User: What is the starting design, and how does it sit on its target?

Advisor: It is a nanobody against an Mss4-like protein from Delphacidae.

Target: MEKEQTLNIDELKEENGKNKRKLVCSFCPSVILIAGDGLYTEIEFALPTMTKQKGSDEVVEDQLSRYWRVANMYDFHNVGFSNTVDRNGQKKYLTCAECDMGPIGFFDTETKLSYVALARVKHEQ

Starting nanobody: QVQLVESGGGLVQAGGSLRLSCAASGSDFRFLRLGWYRQAPGKQRDFLAVIATKGETNYADSVKGRFTISRDNAKNTAYLQMNSLKVEDTAVYYCAARDLLDIDEDYWGQGTQVTVSS

A model of the two together, with the target as the first chain:
């Protein structure tokens, strides 16, 4: 996984804020989101370190702020919504539905918006 | 709860073809990721094919080119078309689903027997 600070946002987003490239799982070939369906958003949210999503006990968190916001969950290709919530019980985690690696983002149950971390996916042309 | 019912299994001669069906109920089919697995006696369950909600597919190398997974969202059904069948394809074939809105649970059908005779 790339550190968030090494990403060149101007190469990854359009002028309107949409993702210029498709989002792909960092561990398998699965498509997460096609180009144009995510909106660049800066929001502070820590995600647990990526691991296979079953039976995770103790997790180190990564502080992240760069996310693709997705308003319509039907736009996702291979994203699963976990019932494993954040430590406050207010957000669901997103994972790759093919290989189970995650979390790649979070879902806000109040706003119904989804967020995919730029540092947790590959951006492919 | 997702419920899966396989059908279309049976006896077929080597070189023949068979189409399996997996009828799904109990959830919004558009959010189901569906797959096929098989298990021969005394062996572990083997992955064969998977179809994502948007139609993207992936296959095990052992069946690539011979098997085709598809889905019909209007009928809430996934299919496995099996061509050029070999005796070693003899197994119980299982449909599996993952509901992307509840990714923590996997759902399985009861299986359908496929027997390939020489």
């Amino acid at each position: 996984m790339e550190k968030e600070q090494t990403l060149n946002i101007d190469e990854l987003k359009e002028e309107n804020g949409k993702n210029k490239r498709k989002l792909v799982c960092s561990f398998c070939p699965s498509v997460i989101l096609i180009a144009g369906d995510g909106l660049y958003t800066e929001i502070e949210f820590a995600l647990p370190t990526m691991t296979k999503q079953k039976g995770s006990d103790e997790v180190v968190e990564d502080q992240l702020s760069r996310y693709w916001r997705v308003a319509n969950m039907y736009d996702f290709h291979n994203v699963g919504f976990s019932n494993t919530v954040d430590r406050n019980g207010q957000k669901k985690y997103l994972t790759c539905a093919e290989c189970d690696m995650g979390p790649i983002g979070f879902f806000d149950t109040e706003t119904k918006l989804s967020y995919v971390a730029l540092a947790r996916v590959k951006h492919e042309q | 709860q997702v419920q899966l019912v396989e059908s279309g299994g049976g006896l077929v001669q080597a070189g023949g073809s068979l189409r399996l069906s997996c009828a799904a109920s109990g959830s919004d089919f558009r959010f189901l990721r569906l797959g096929w697995y098989r298990q021969a006696p005394g062996k572990q369950r083997d992955f064969l094919a998977v179809i994502a909600t948007k139609g993207e597919t992936n296959y095990a190398d052992s069946v690539k080119g011979r098997f085709t997974i598809s889905r019909d969202n209007a009928k809430n059904t996934a299919y496995l078309q099996m061509n050029s069948l070999k005796v070693e394809d003899t197994a119980v074939y299982y449909c599996a689903a993952r509901d992307l809105l509840d990714i923590d649970e996997d759902y399985w059908g009861q299986g359908t027997q496929v027997t390939v005779s020489s």

Numbering is sequential along each chain, with no antibody scheme. CDR1 lies against target Met73 and Tyr74 on a helix and reaches Asn78 and Glu98. CDR2 meets target Tyr74 and His77. CDR3 pairs backbone to backbone with the target strand at Phe81. Every structure and change in binding here is predicted, not measured.

User: What does Arg98 to Lys do in CDR3?

Advisor: Arg98 forms a salt bridge with target Asp100 and hydrogen-bonds to the target's Ala97 backbone. The mutation is predicted to be harmless, and the parent sequence, the best so far, stays. Lysine loses the hydrogen bond and sits near target Lys54, a like charge, but keeps the salt bridge, which may be what matters.

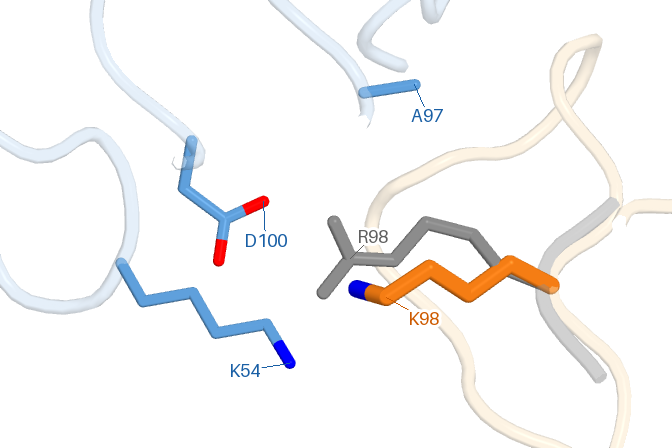
Arg98 to Lys near target Lys54, Ala97 and Asp100, with the old side chain gray, the new one orange and target residues blue. The close-ups each come from a single predicted structure, whose polar contacts are dashed; the description keeps to bonds found in a majority of the models.

User: And Arg33 to Lys with Glu56 to Gln?

Advisor: Arg33 bonds to target Asn78 and pairs with target Glu98, while Glu56 packs against and hydrogen-bonds to target His77. The pair scores level with the parent sequence and is not kept. Lys33 retains only the salt bridge and Gln56 grazes His77, so both hydrogen bonds seem dispensable.

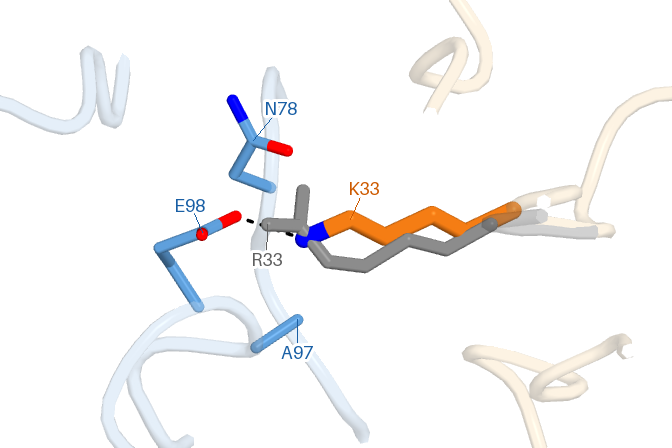
Arg33 to Lys beside target Asn78, Ala97 and Glu98.

User: What about Val50 to Tyr with Asp102 to Leu?

Advisor: Val50 in CDR2 has no lasting target contact, and Asp102 hydrogen-bonds to target Asn83. Predicted binding hardly moves, so neither is adopted. Tyr50 packs and hydrogen-bonds with target Glu98, while Leu102 only brushes target Phe81 and Asn83. Gain and loss may cancel, or both may be minor.

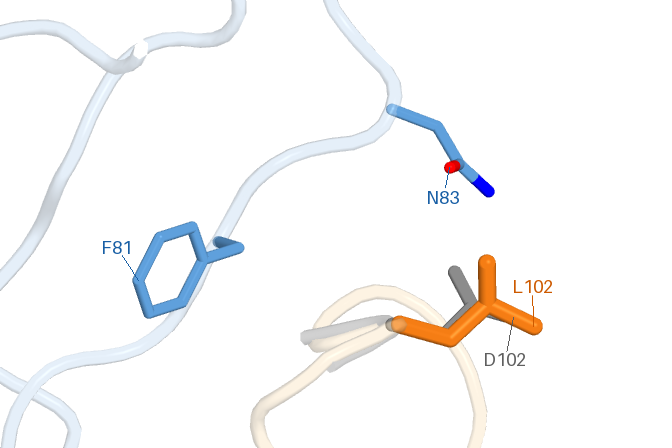
Asp102 to Leu beside target Phe81 and Asn83.

User: How does Arg30 to Val with Leu101 to Ile fare?

Advisor: Arg30 rests on target Tyr74, and Leu101 on target Phe81. This step scores about even, leaving the parent sequence in place. Val30 still packs on Tyr74, suggesting that contact needs no charge. Ile101 lightly touches target Met73, Phe81 and Lys92.

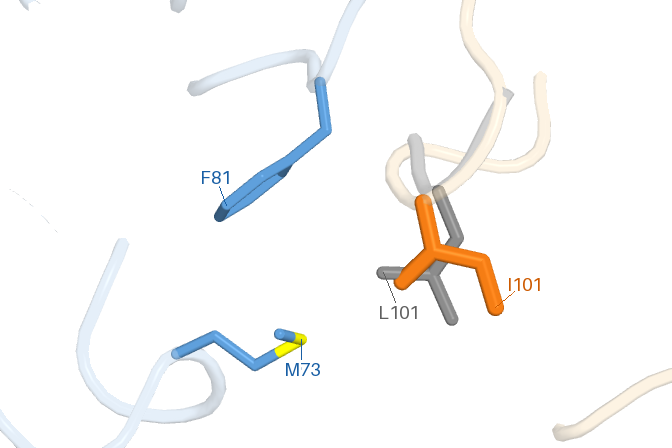
Leu101 to Ile near target Met73 and Phe81.

User: Suppose Lys54 goes to Asn and Leu100 to Ile?

Advisor: The binder's Lys54 hydrogen-bonds to the target's Tyr74 backbone and lies along His77. Leu100 packs on target Gly80 and Ala97 and pairs its backbone with Phe81. Together the mutations are predicted to be harmful and are dropped. Asn54 makes just a hydrogen bond to His77, and Ile100 keeps only the backbone pairing. Either loss of packing could be responsible.

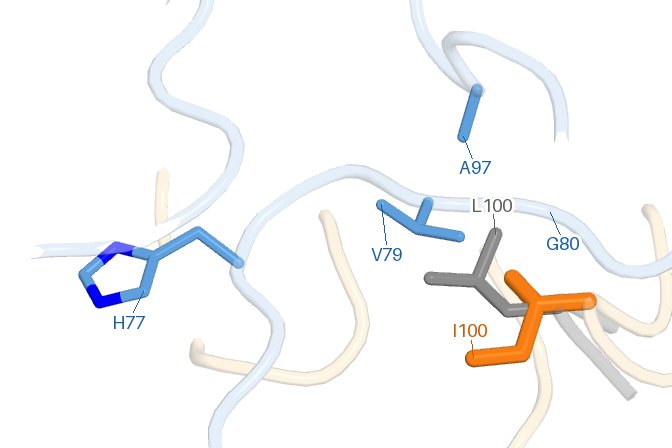
Leu100 to Ile among target His77, Val79, Gly80 and Ala97.

User: And Lys54 to Thr alone?

Advisor: This replaces the same contacts with target Tyr74 and His77. It scores below the parent sequence and is discarded. Thr54 holds no steady contact, although binder Asp28 gains a hydrogen bond to Tyr74. Threonine, like asparagine, is probably too short to lie along His77 and reach the backbone beyond.

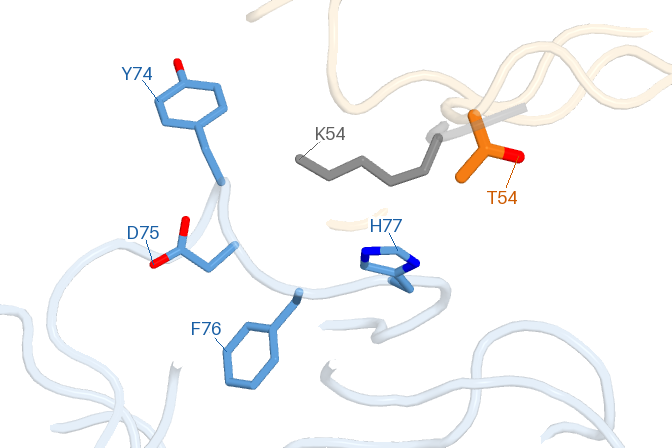
Lys54 to Thr beside target Tyr74, Asp75, Phe76 and His77.

User: What happens with Leu101 to Gln and Asp104 to Gly?

Advisor: Leu101 packs on target Phe81, and Asp104 hydrogen-bonds to target Ser82 and the Asn83 backbone. The prediction is harmless, with no gain to carry forward. Gln101 skims target Met73, Phe81 and Lys92, Gly104 skims target Lys54, and Asp28 again bonds to Tyr74. Neither original side chain looks essential.

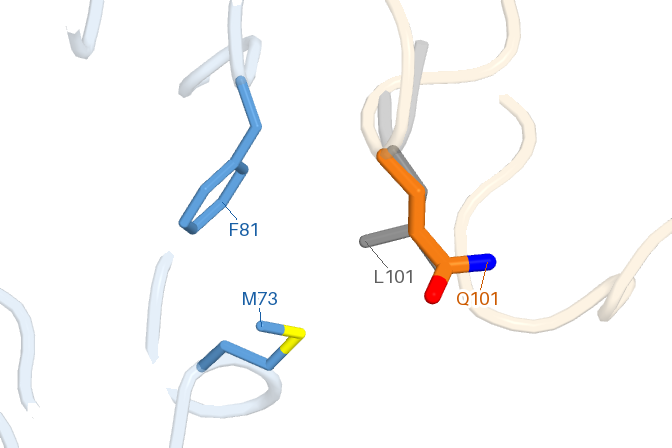
Leu101 to Gln near target Met73 and Phe81.

User: What about Phe31 to Ser in CDR1?

Advisor: Phe31 packs against target Met73 and Tyr74. Serine is predicted to be harmful, so phenylalanine stays. Ser31 scarcely reaches Tyr74, and the Asp28 bond to that residue appears without rescuing it. A small polar group likely leaves this hydrophobic patch uncovered.

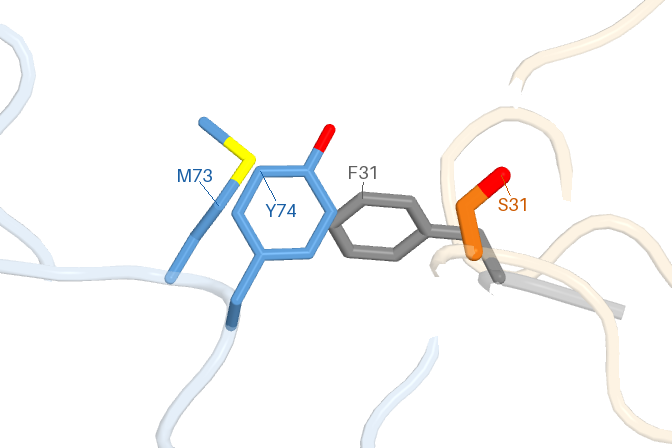
Phe31 to Ser beside target Met73 and Tyr74.

User: And Arg30 to His with Leu101 to Asp?

Advisor: The old residues lean on target Tyr74 and Phe81, respectively. The variant scores below the parent sequence and is set aside. His30 only grazes Tyr74, and Asp101 grazes target Phe81 and Lys92. Binder Asp28 bonds to Tyr74 and binder Asp106 pairs with target Lys54. Since Ile and Gln are tolerated at 101, a charge beside Phe81 may be the cost, but His30 could equally contribute.

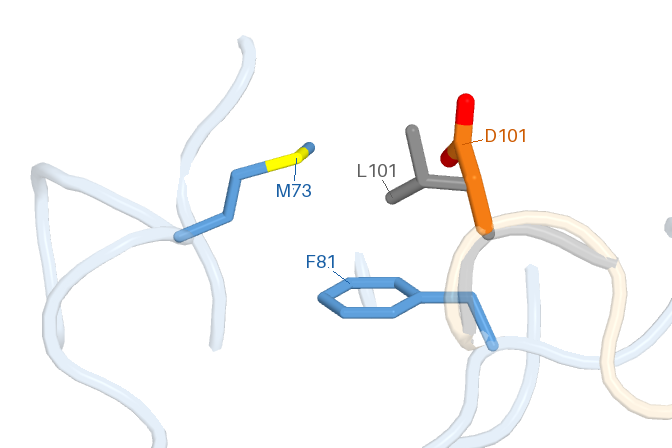
Leu101 to Asp near target Met73 and Phe81.

User: What do Thr53 to Gly and Asp104 to Asn do?

Advisor: Thr53 hydrogen-bonds to the target's His77 backbone, and Asp104 to target Ser82 and Asn83. The result scores on a par with the parent sequence, which remains. Gly53 loses contact, Asn104 just brushes Asn83, and the Asp28 bond to Tyr74 recurs. The lost hydrogen bonds may be worth little because water can replace them.

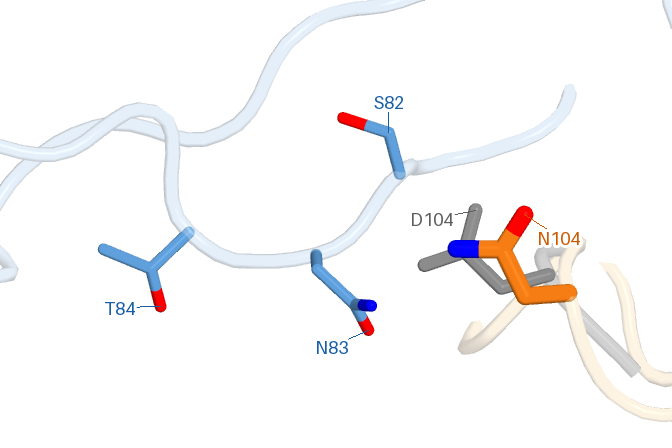
Asp104 to Asn near target Ser82, Asn83 and Thr84.

User: How about Asn58 to Lys?

Advisor: Asn58 in CDR2 makes only glancing contact with target Glu98. Lysine scores above it and joins the parent sequence. Lys58 forms a salt bridge with Glu98, so the longer, positive side chain likely helps by giving that acid a second partner alongside Arg33.

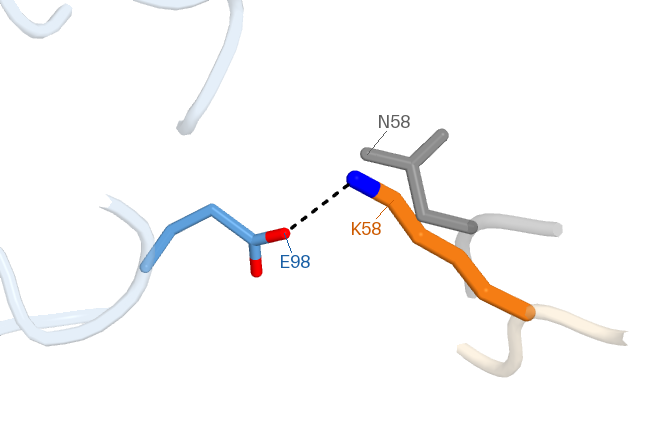
Asn58 to Lys beside target Glu98.

User: And Arg30 to Lys with Ile103 to Pro?

Advisor: Arg30 lies on target Tyr74. Ile103 covers target Gly80, Phe81, Ser82 and Ala97 and pairs its backbone with Phe81. The step is predicted to be harmless but is not adopted. Lys30 still packs on Tyr74. Pro103 packs only on Phe81 and, lacking an amide hydrogen, loses the backbone bond. Neighbouring contacts shift both ways, without clearly explaining this tolerance.

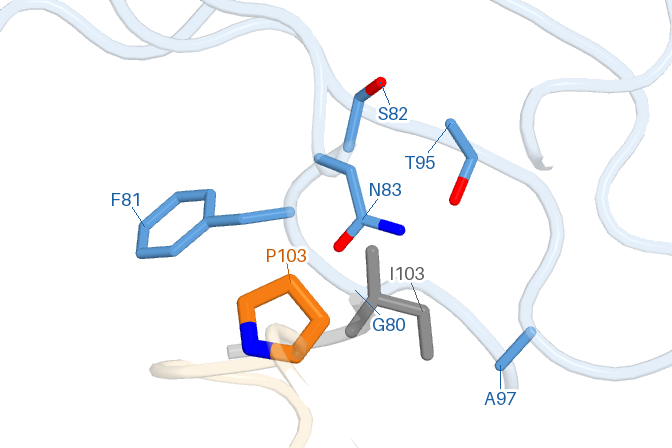
Ile103 to Pro among target Gly80, Phe81, Ser82, Asn83, Thr95 and Ala97.

User: What about Leu100 to Met with Ile103 to His?

Advisor: Leu100 now packs on target Val79 and Ala97, Ile103 covers the patch just described, and both pair with the target's Phe81 backbone. These mutations are predicted to be helpful, and both are carried forward. The backbone bonds survive. Met100 reaches target Met73, Phe76 and Phe81, while His103 packs on Gly80 and Ala97 and hydrogen-bonds to target Asp100. Binder Leu101 also picks up Met73. Flexible methionine may fit the hydrophobic cluster better, and histidine adds a polar partner, but their shares cannot be separated.

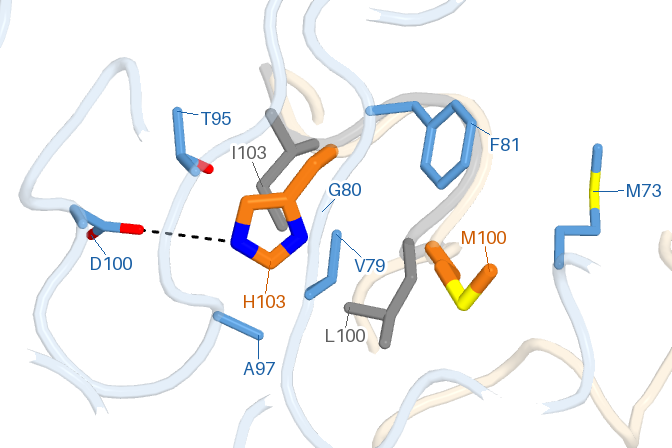
Leu100 to Met and Ile103 to His among target Met73, Val79, Gly80, Phe81, Thr95, Ala97 and Asp100.

User: How do Arg30 to Trp and Asp104 to Gln fare?

Advisor: Arg30 now both packs and hydrogen-bonds with target Tyr74, and Asp104 holds target Ser82 and Asn83. This pair scores below the parent sequence and is dropped. Trp30 packs on Tyr74 and Gln104 on Asn83, without hydrogen bonds. Met100 also leaves the hydrophobic cluster for target Val79. Since other replacements at 30 and 104 are tolerated, that displacement may be the cost, though which mutation causes it is unclear.

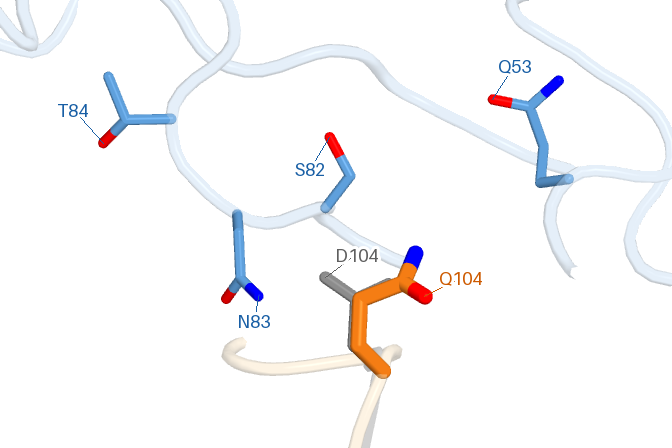
Asp104 to Gln near target Gln53, Ser82, Asn83 and Thr84.

User: And Thr53 to Ile with Glu56 to Asp?

Advisor: Thr53 bonds to the target's His77 backbone, while Glu56 by now only skims target Val31, His77 and Asn78. The combination scores above the parent sequence and is kept. Ile53 packs on target Tyr74, as does the binder's Lys54, and the shorter Asp56 packs and hydrogen-bonds with His77. Fuller cover of the tyrosine, a closer fit at the histidine, or both could explain the gain.

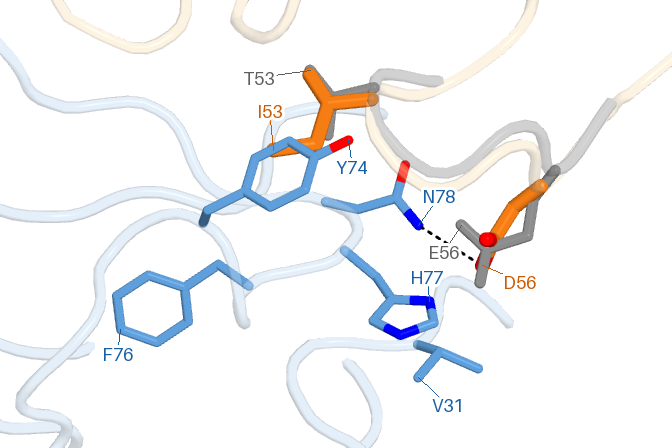
Thr53 to Ile and Glu56 to Asp near target Val31, Tyr74, Phe76, His77 and Asn78.

User: Which design comes out best overall?

Advisor: The one combining Thr53 to Ile, Glu56 to Asp, Asn58 to Lys, Leu100 to Met and Ile103 to His. It scores far above the start, with a confidently predicted interface.

Final nanobody: QVQLVESGGGLVQAGGSLRLSCAASGSDFRFLRLGWYRQAPGKQRDFLAVIAIKGDTKYADSVKGRFTISRDNAKNTAYLQMNSLKVEDTAVYYCAARDMLDHDEDYWGQGTQVTVSS

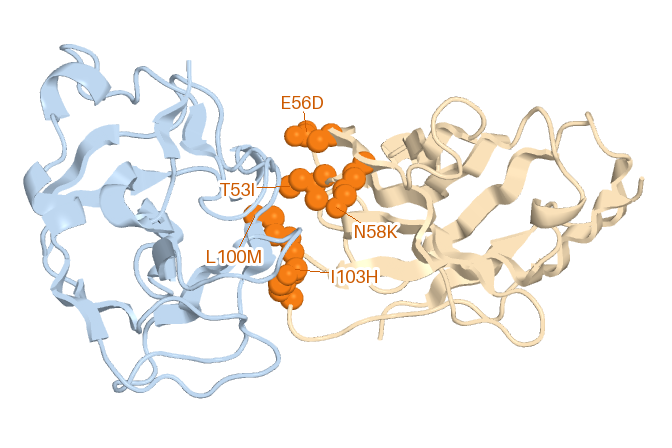
The final complex, with the target pale blue, the binder pale orange and side chains that differ from the start as orange spheres.

User: So what does this target want from a binder?

Advisor: The predictions favor hydrophobic cover for target Met73, Tyr74, Phe76 and Phe81, supplied by binder Phe31, Ile53 and Met100. They favor a long lysine at binder position 54, with Asp56 beside it at target His77. Target Glu98 suits positive side chains at binder positions 33 and 58, and target Asp100 suits a positive residue at 98 and a hydrogen-bonding histidine at 103, with CDR3 paired along the Phe81 backbone. Evidence for Ile53, Asp56, Met100 and His103 comes only from paired mutations.

Binder positions 30, 101, 102 and 104 accept some variety. The clearest things to avoid are a small polar residue at 31 and a short one at 54. Less certainly, the predictions disfavor His or Trp at 30, Ile at 100, Asp at 101 and Gln at 104, each seen only alongside another mutation.